The target is a NIPSNAP domain-containing protein from Ketogulonicigenium vulgare.

Target sequence: MILEITSYTPHDGMAEAVLAHRKRGCDVRAAMGLPRGDVYLLVDGTGPVVRWLCQYPDRAAFDADMAARALSPDFAVQREEMGKLIAGFSREVFTKE

Starting nanobody, numbered sequentially along the chain: EVQLVESGGGLVQPGGSLRLSCAASGGTTSRTSMGWFRQAPGKEREFVAAIRVSSGATAYADSVKGRFTISADNSKNTAYLQMNSLKPEDTAVYYCAKADDGSPVDWGQGTLVTVSS

Computed backbone of the complex, before any changes:
């Protein structure tokens, strides 16, 4: 089981815009037949306030998703637009123990 | 500049099969992906299939799962799309795509597939 987490730090006043935009990114994924993942808003703690989480059954499924993403012009547009709304971005990939 | 040369398109009856090929110039790395998109008249270009050329991991659009199979021959820098059980709604120009992670996508010229009774 593979878990991918992406984390977004909005510019001041942009948290709702980042949340909405990341949800539209899930639509781009669904249109490609990829898992949508889930979007989370931080309600307690510190760190980036918008996060997207997606699980994959194994590394092959994750690699396949990465291949589809790498080729998608729609996803490239989504990332470019998000870049205008955020001050920071990180991506982490975990194995479930 | 990477050049992609597509072949194998044509006219086929519903239920028929076609095999598309895409020969790429330039090398491949562990981060190289190849795939296919298609564009029907009046529609936006849509994802069909992708392969991570080093591992063979594949992804498919829901509309083609079980009917289409993507493969790659790394020694020839070529990707293939086997299209079975073709339907009229598969009619489109099919574009080959190649990219390394984080790089711009290189596109082929397109090959027309027409599925018509």

All structures and binding effects described here are computed, not measured.

## Trial 1: Tyr33 and Ile101

Mutating the nanobody's serine 33 to tyrosine and aspartate 101 to isoleucine yields a binder predicted to grip the target far less firmly than the starting design, which remains the current lead. Ser33, in the CDR1 loop, rests against the target's Ala67 and Leu71, while Asp101 in CDR3 only grazes its Met66 and Ala70. The variant has no reliable binding geometry, so crowding by the tyrosine ring is only a possibility.

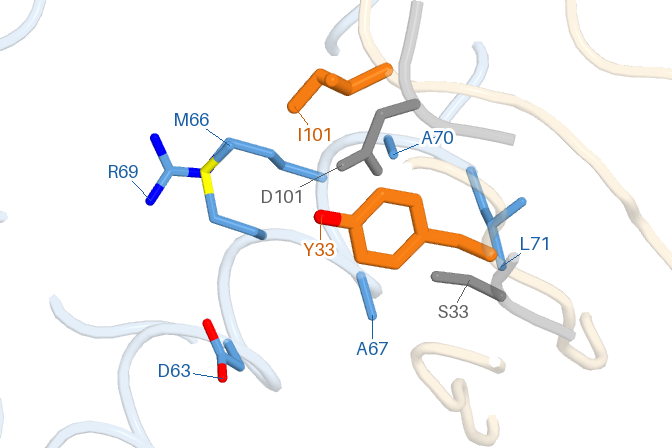
Tyr33 and Ile101 with target residues including Ala67 and Leu71, with old side chains gray, new ones orange and the target blue. These views use one predicted model apiece and draw its polar contacts as dashes; the text follows the consensus of the predictions, so the two can differ.

## Trial 2: Trp33 and Met101

The model suggests that serine 33 to tryptophan with aspartate 101 to methionine leaves affinity much lower than before. Again the binder cannot be placed with confidence. Both new side chains are hydrophobic, like the target surface nearby, but tryptophan may need more room than serine's site provides.

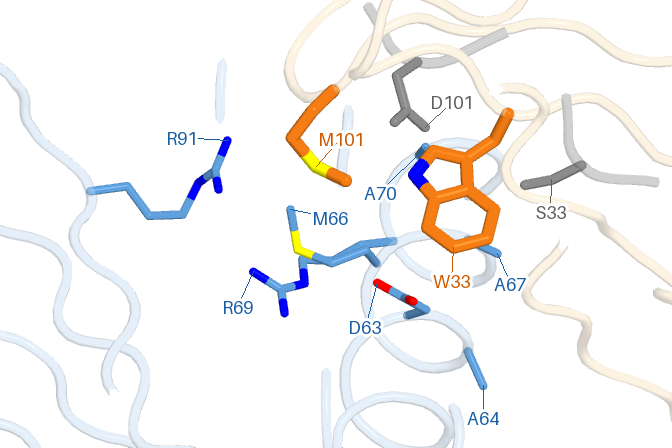
Trp33 and Met101 with target residues including Met66, Ala67 and Ala70.

## Trial 3: Phe35 and Tyr57

With glycine 35 to phenylalanine and alanine 57 to tyrosine, the binder is expected to bind far worse. Gly35 in CDR1 skims the target's Leu71, and Ala57 in CDR2 fits against its helical Ala60, Asp63 and Ala64. No dependable complex emerges, and either ring could be too bulky.

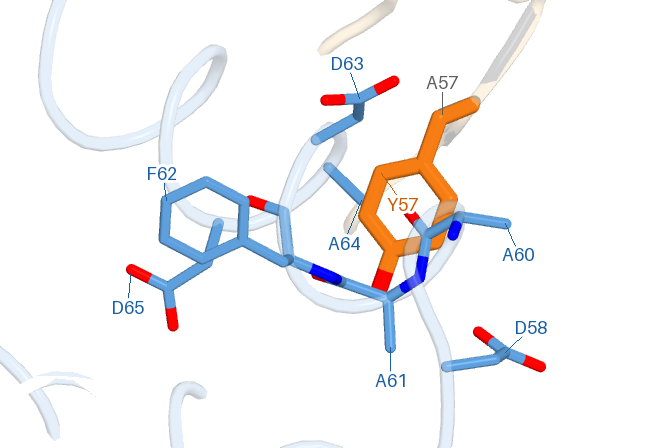
Tyr57 laid onto the earlier pose, near the target's Ala60, Asp63 and Ala64.

## Trial 4: Thr33 and Gly50

In the presence of serine 33 to threonine and alanine 50 to glycine, predicted binding is greatly diminished. Ala50 in CDR2 lies against the target's Ala67 and Ala68. Glycine removes that methyl group, while threonine adds a branch at position 33. Either could spoil a close fit, but the variant's placement is too uncertain to tell.

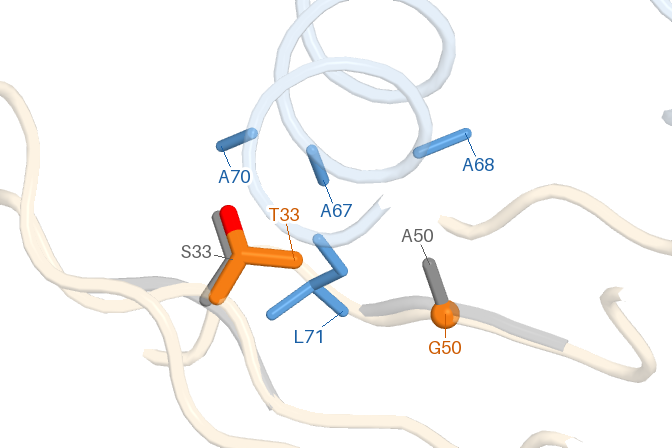
Thr33 and Gly50 laid onto the earlier pose, near the target's Ala67, Ala68 and Leu71.

## Trial 5: Gly51 and Arg55

Isoleucine 51 to glycine with serine 55 to arginine, both in CDR2, yields a binder predicted to grip about as firmly as the current lead. Position 51 brushes the target's Ala67 either way. Arg55 turns a glancing contact with the target's Asp63 into a salt bridge, which may be worth little or be offset by losing the isoleucine. Neither mutation is kept.

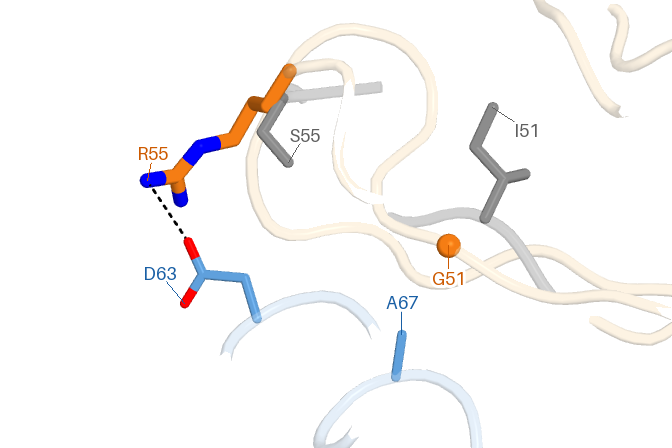
Arg55 and Gly51 with the target's Asp63 and Ala67.

## Trial 6: Phe33 and Lys52

The model suggests that serine 33 to phenylalanine with arginine 52 to lysine lowers affinity. Phe33 extends serine's contacts to the target's Met66 and Ala70. In CDR2, where Arg52 only skirts the target, Lys52 forms a salt bridge with its Asp63 but also approaches its positively charged Arg59. That repulsion, or strain from fitting the ring, may outweigh the added contacts.

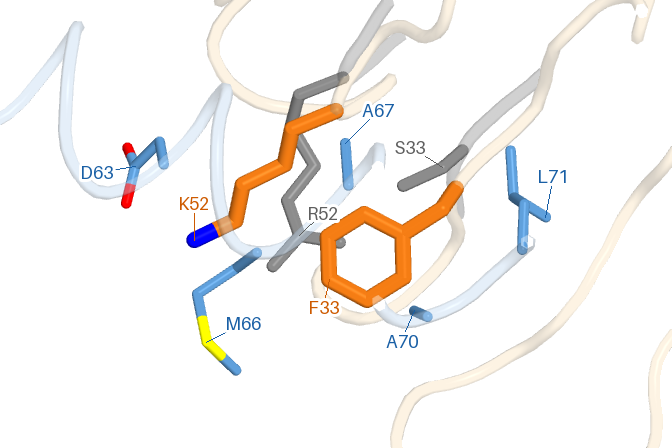
Phe33 and Lys52 with the target's Asp63, Met66, Ala67, Ala70 and Leu71.

## Trial 7: Ala55 and Thr105

With serine 55 to alanine and valine 105 to threonine, the binder is expected to bind about as well as before. Ala55 makes no lasting contact. In CDR3, Val105 leans on the target's Leu71, whereas the similarly shaped threonine hydrogen-bonds to that residue's backbone. The exchange looks roughly even, and the current lead stands.

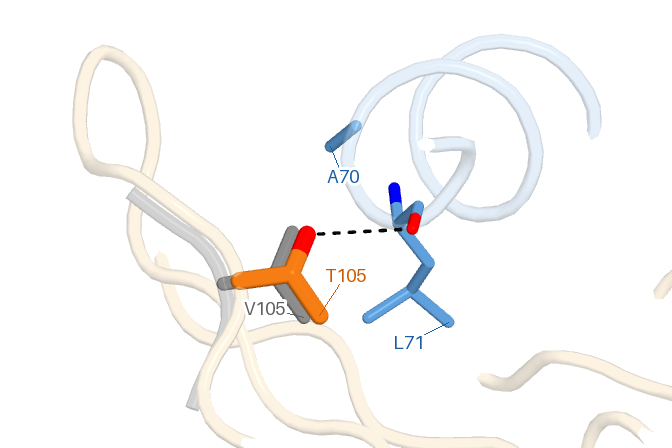
Thr105 with the target's Ala70 and Leu71.

## Trial 8: Thr98 and Leu105

In the presence of lysine 98 to threonine and valine 105 to leucine, modelled binding is sharply diminished. Lys98 in CDR3 has only marginal contact with the target's Leu71, and the variant finds no convincing position. The lost charge could matter, as could leucine's longer reach toward Leu71.

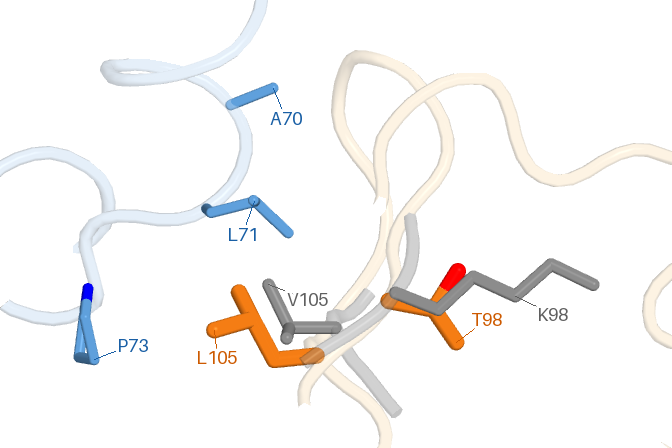
Leu105 and Thr98 with the target's Ala70, Leu71 and Pro73.

## Trial 9: Trp33 and Val34

Serine 33 to tryptophan with methionine 34 to valine yields a binder predicted to grip far less firmly. Met34 in CDR1 scarcely reaches the target's Leu71, and the new contacts cannot be established. Tryptophan has now fared badly with two different partners, which suggests limited space at position 33.

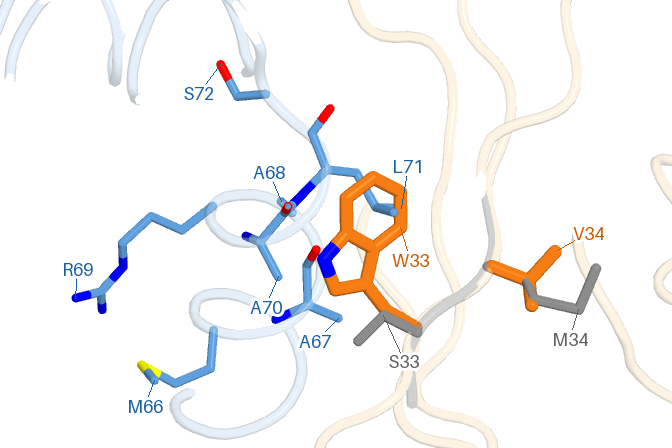
Trp33 and Val34 laid onto the earlier pose, beside target residues Met66 through Ser72.

## Trial 10: His33 and Gln57

The model suggests that serine 33 to histidine with alanine 57 to glutamine leaves affinity much lower. No trustworthy arrangement is found. Both mutations put larger polar groups where small residues meet the target's alanine-rich helical surface, which may offer neither room nor enough hydrogen-bond partners.

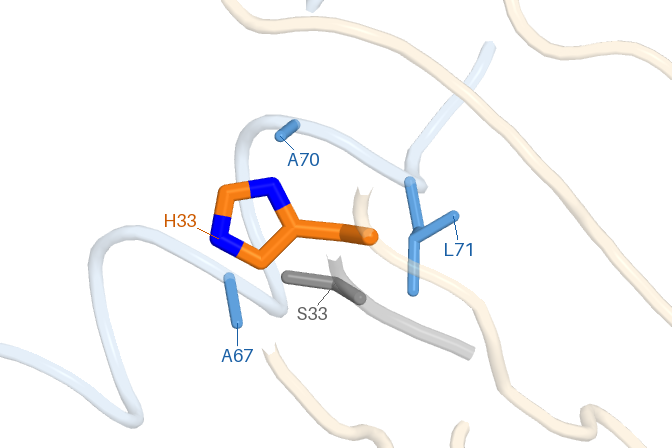
His33 with the target's Ala67, Ala70 and Leu71.

## Trial 11: Glu55 and Asp99

With serine 55 to glutamate and alanine 99 to aspartate, the binder is expected to bind worse. Glu55 brings a negative charge close to the target's Asp63, a plausible source of repulsion. Position 99 in CDR3 still only grazes the target's Ala70 and Leu71, though these nonpolar neighbors offer a carboxylate little.

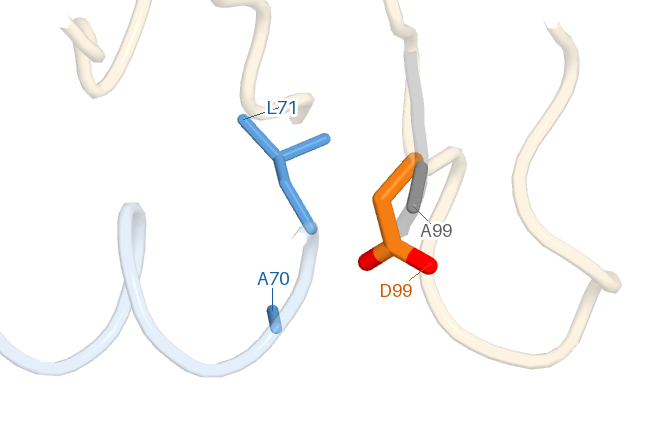
Asp99 with the target's Ala70 and Leu71.

## Trial 12: Lys55 and Leu105

In the presence of serine 55 to lysine and valine 105 to leucine, predicted binding falls steeply. The complex is too uncertain to read. Since a positive residue at 55 was tolerated in trial 5, suspicion falls on Leu105, which is shared with trial 8 and may fit poorly against the target's Leu71.

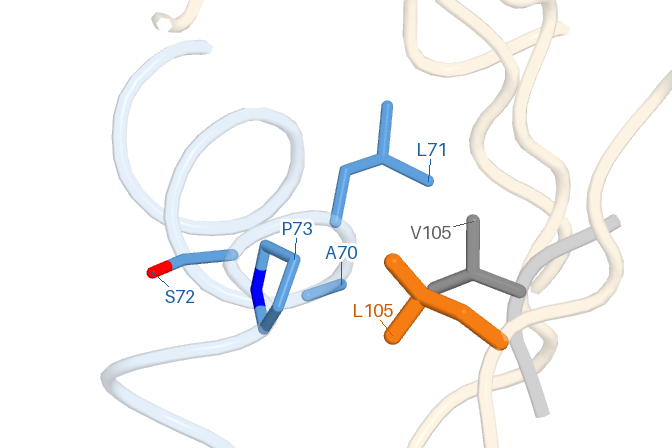
Leu105 with the target's Ala70, Leu71, Ser72 and Pro73.

## Trial 13: Ala33 and Ser57

Serine 33 to alanine with alanine 57 to serine yields a binder predicted to grip more firmly, and it becomes the current lead. Ala33 keeps the contacts with the target's Ala67 and Leu71 while shedding a hydroxyl beside these nonpolar groups. Ser57 still fits against the target's Ala60, Asp63 and Ala64, and adds a hydrogen bond to Asp63.

The binder's Arg52 also settles against Asp63 and Ala67, forming a salt bridge with the aspartate, while its Ala50 loses contact with Ala67. Matching polarity while staying small may explain the gain, though neither mutation can be credited alone.

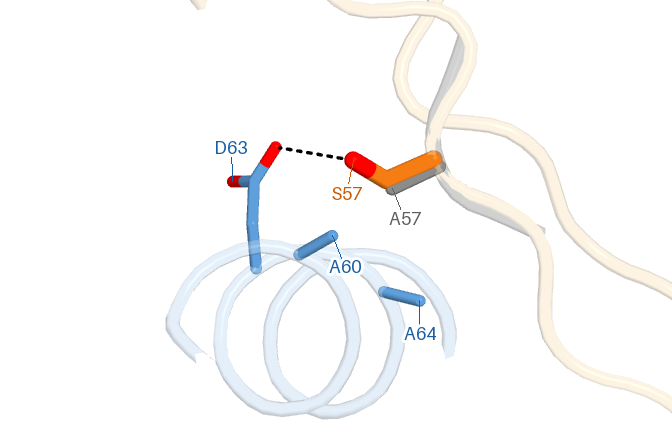
Ser57 with the target's Ala60, Asp63 and Ala64.

## Trial 14: Thr57 and Ile98

The model suggests that serine 57 to threonine with lysine 98 to isoleucine leaves affinity far below that of the current lead. The binder loses its well-defined position. Threonine retains the hydroxyl, but its extra methyl may crowd the target helix, and position 98 again gives up its positive charge.

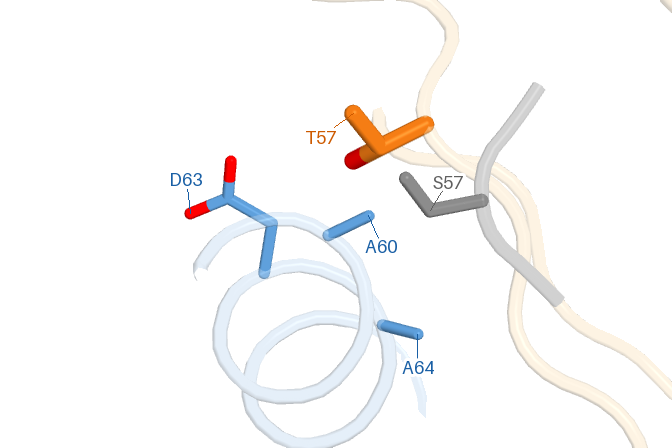
Thr57 with the target's Ala60, Asp63 and Ala64.

## Trial 15: Ala58 and Arg98

With threonine 58 to alanine and lysine 98 to arginine, the binder is expected to bind better, and both mutations join the current lead. Position 58 in CDR2 brushes the target's Ala64 before and after, as position 98 does its Leu71. The binder's Ser57 even loses its hydrogen bond to the target's Asp63, so the contacts do not explain the gain.

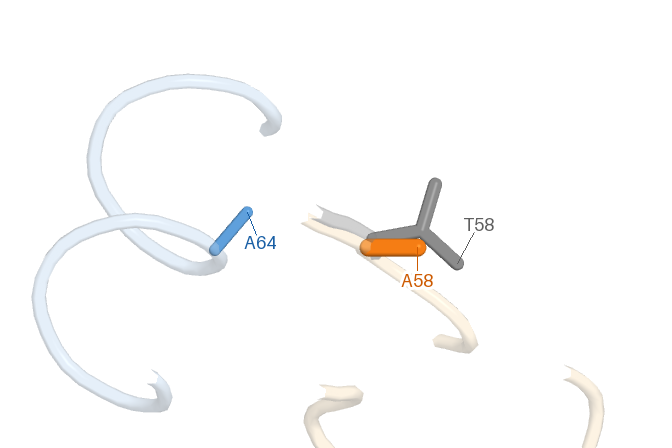
Ala58 with the target's Ala64.

## Trial 16: Val97 and Val99

In the presence of alanine 97 to valine and alanine 99 to valine, modelled binding is greatly diminished. Both CDR3 residues move from light to close contact with the target, Val97 with Leu71 and Val99 with Ala70 and Leu71. The binder's Ala50 regains the target's Ala67, but Arg52 loses its packing and its salt bridge to the target's Asp63. The added bulk may shift the binder at the expense of a more valuable interaction.

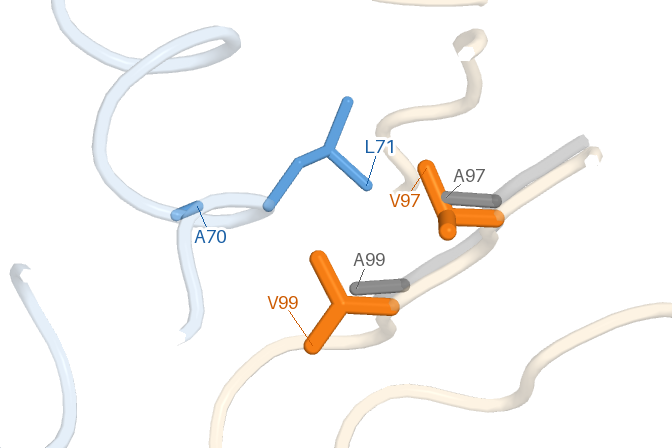
Val99 and Val97 with the target's Ala70 and Leu71.

## Trial 17: Phe33 and Asn57

Alanine 33 to phenylalanine with serine 57 to asparagine yields a binder predicted to grip far less firmly. On the target, Phe33 adds Ala70 to its contacts, while Asn57 hydrogen-bonds to Asp63 but lets go of Ala64. Ala67 now meets the binder's Ala50 instead of its Arg52. The larger side chains seem to disturb the fit despite making new contacts.

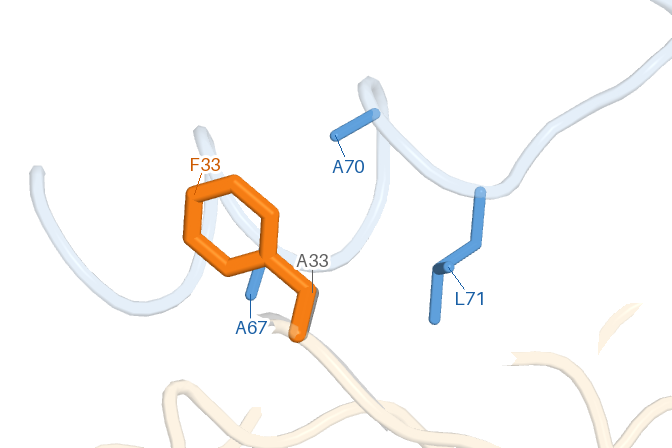
Phe33 with the target's Ala67, Ala70 and Leu71.

## Trial 18: Asn52 and Tyr99

The model suggests that arginine 52 to asparagine with alanine 99 to tyrosine leaves affinity much lower. No credible bound geometry results. Neutral asparagine cannot replace the salt bridge to the target's Asp63, and tyrosine may be too large beside its Ala70 and Leu71.

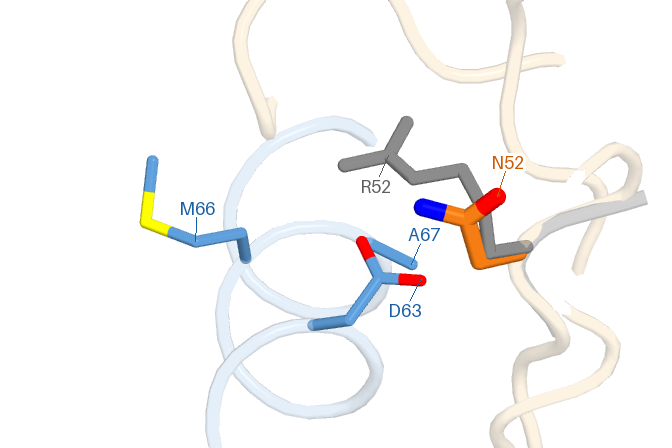
Asn52 laid onto the earlier pose, near the target's Asp63, Met66 and Ala67.

## Trial 19: Ile52 and Gln57

With arginine 52 to isoleucine and serine 57 to glutamine, the binder is expected to bind far worse. Ile52 still lies against the target's Asp63 and Ala67 but forms no salt bridge. Gln57 keeps only the target's Ala60, and the binder's Ser55 loses a hydrogen bond to Asp63. Depriving that aspartate of its polar partners is a likely cost.

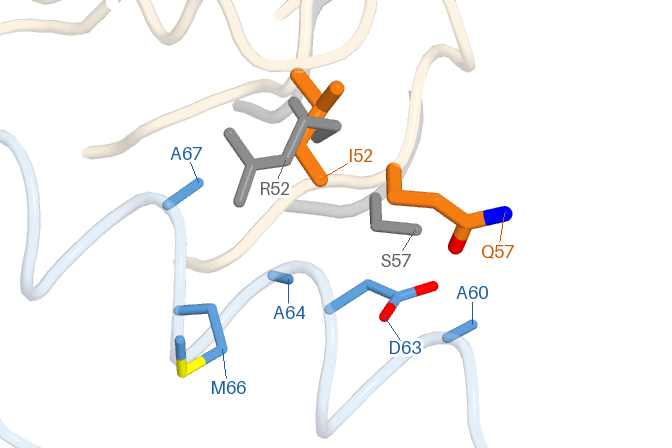
Ile52 and Gln57 with the target's Ala60, Asp63, Ala64, Met66 and Ala67.

## What the target wants

The best design comes from trial 15 and carries Ala33, Ser57, Ala58 and Arg98. It is predicted to bind far better than the start, with a confidently modelled interface.

Final sequence: EVQLVESGGGLVQPGGSLRLSCAASGGTTSRTAMGWFRQAPGKEREFVAAIRVSSGSAAYADSVKGRFTISADNSKNTAYLQMNSLKPEDTAVYYCARADDGSPVDWGQGTLVTVSS

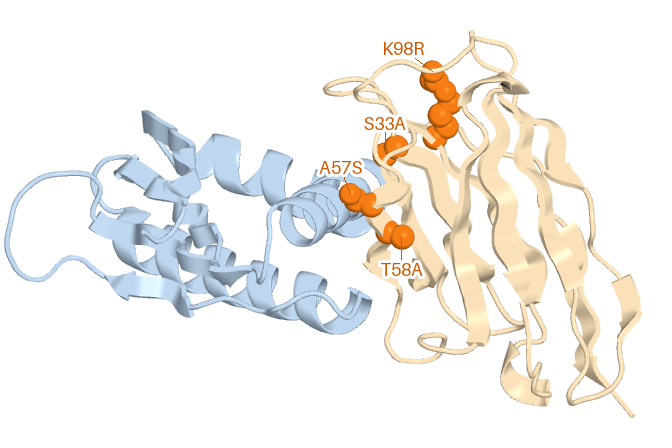
The final complex, with the target pale blue, the binder pale orange and the mutated side chains as orange spheres.

The predictions favor small residues against the target's helical alanines. The binder's Ala33 meets Ala67 and Leu71, its Ala50 meets Ala68, its Ser57 meets Ala60 and Ala64, and its Ala59 also meets Ala64. The target's Asp63 is best served by a salt bridge from Arg52, with a less essential hydrogen bond from Ser55.

The aromatic contacts come from the binder's framework, never varied here: Phe37 covers the target's Leu71, Ser72 and Pro73, Phe47 its Met32 and Ala68, and Trp107 its Pro73. Binder position 105, beside the target's Leu71, suits valine or the similarly sized threonine, and position 98 appears to prefer a positive charge.

Because every mutation was tested in a pair, individual preferences remain inferences. The predictions argue against anything larger than alanine or serine at binder positions 33 and 57, added bulk at 97 and 99, leucine at 105, a negative charge at 55, and replacing Arg52.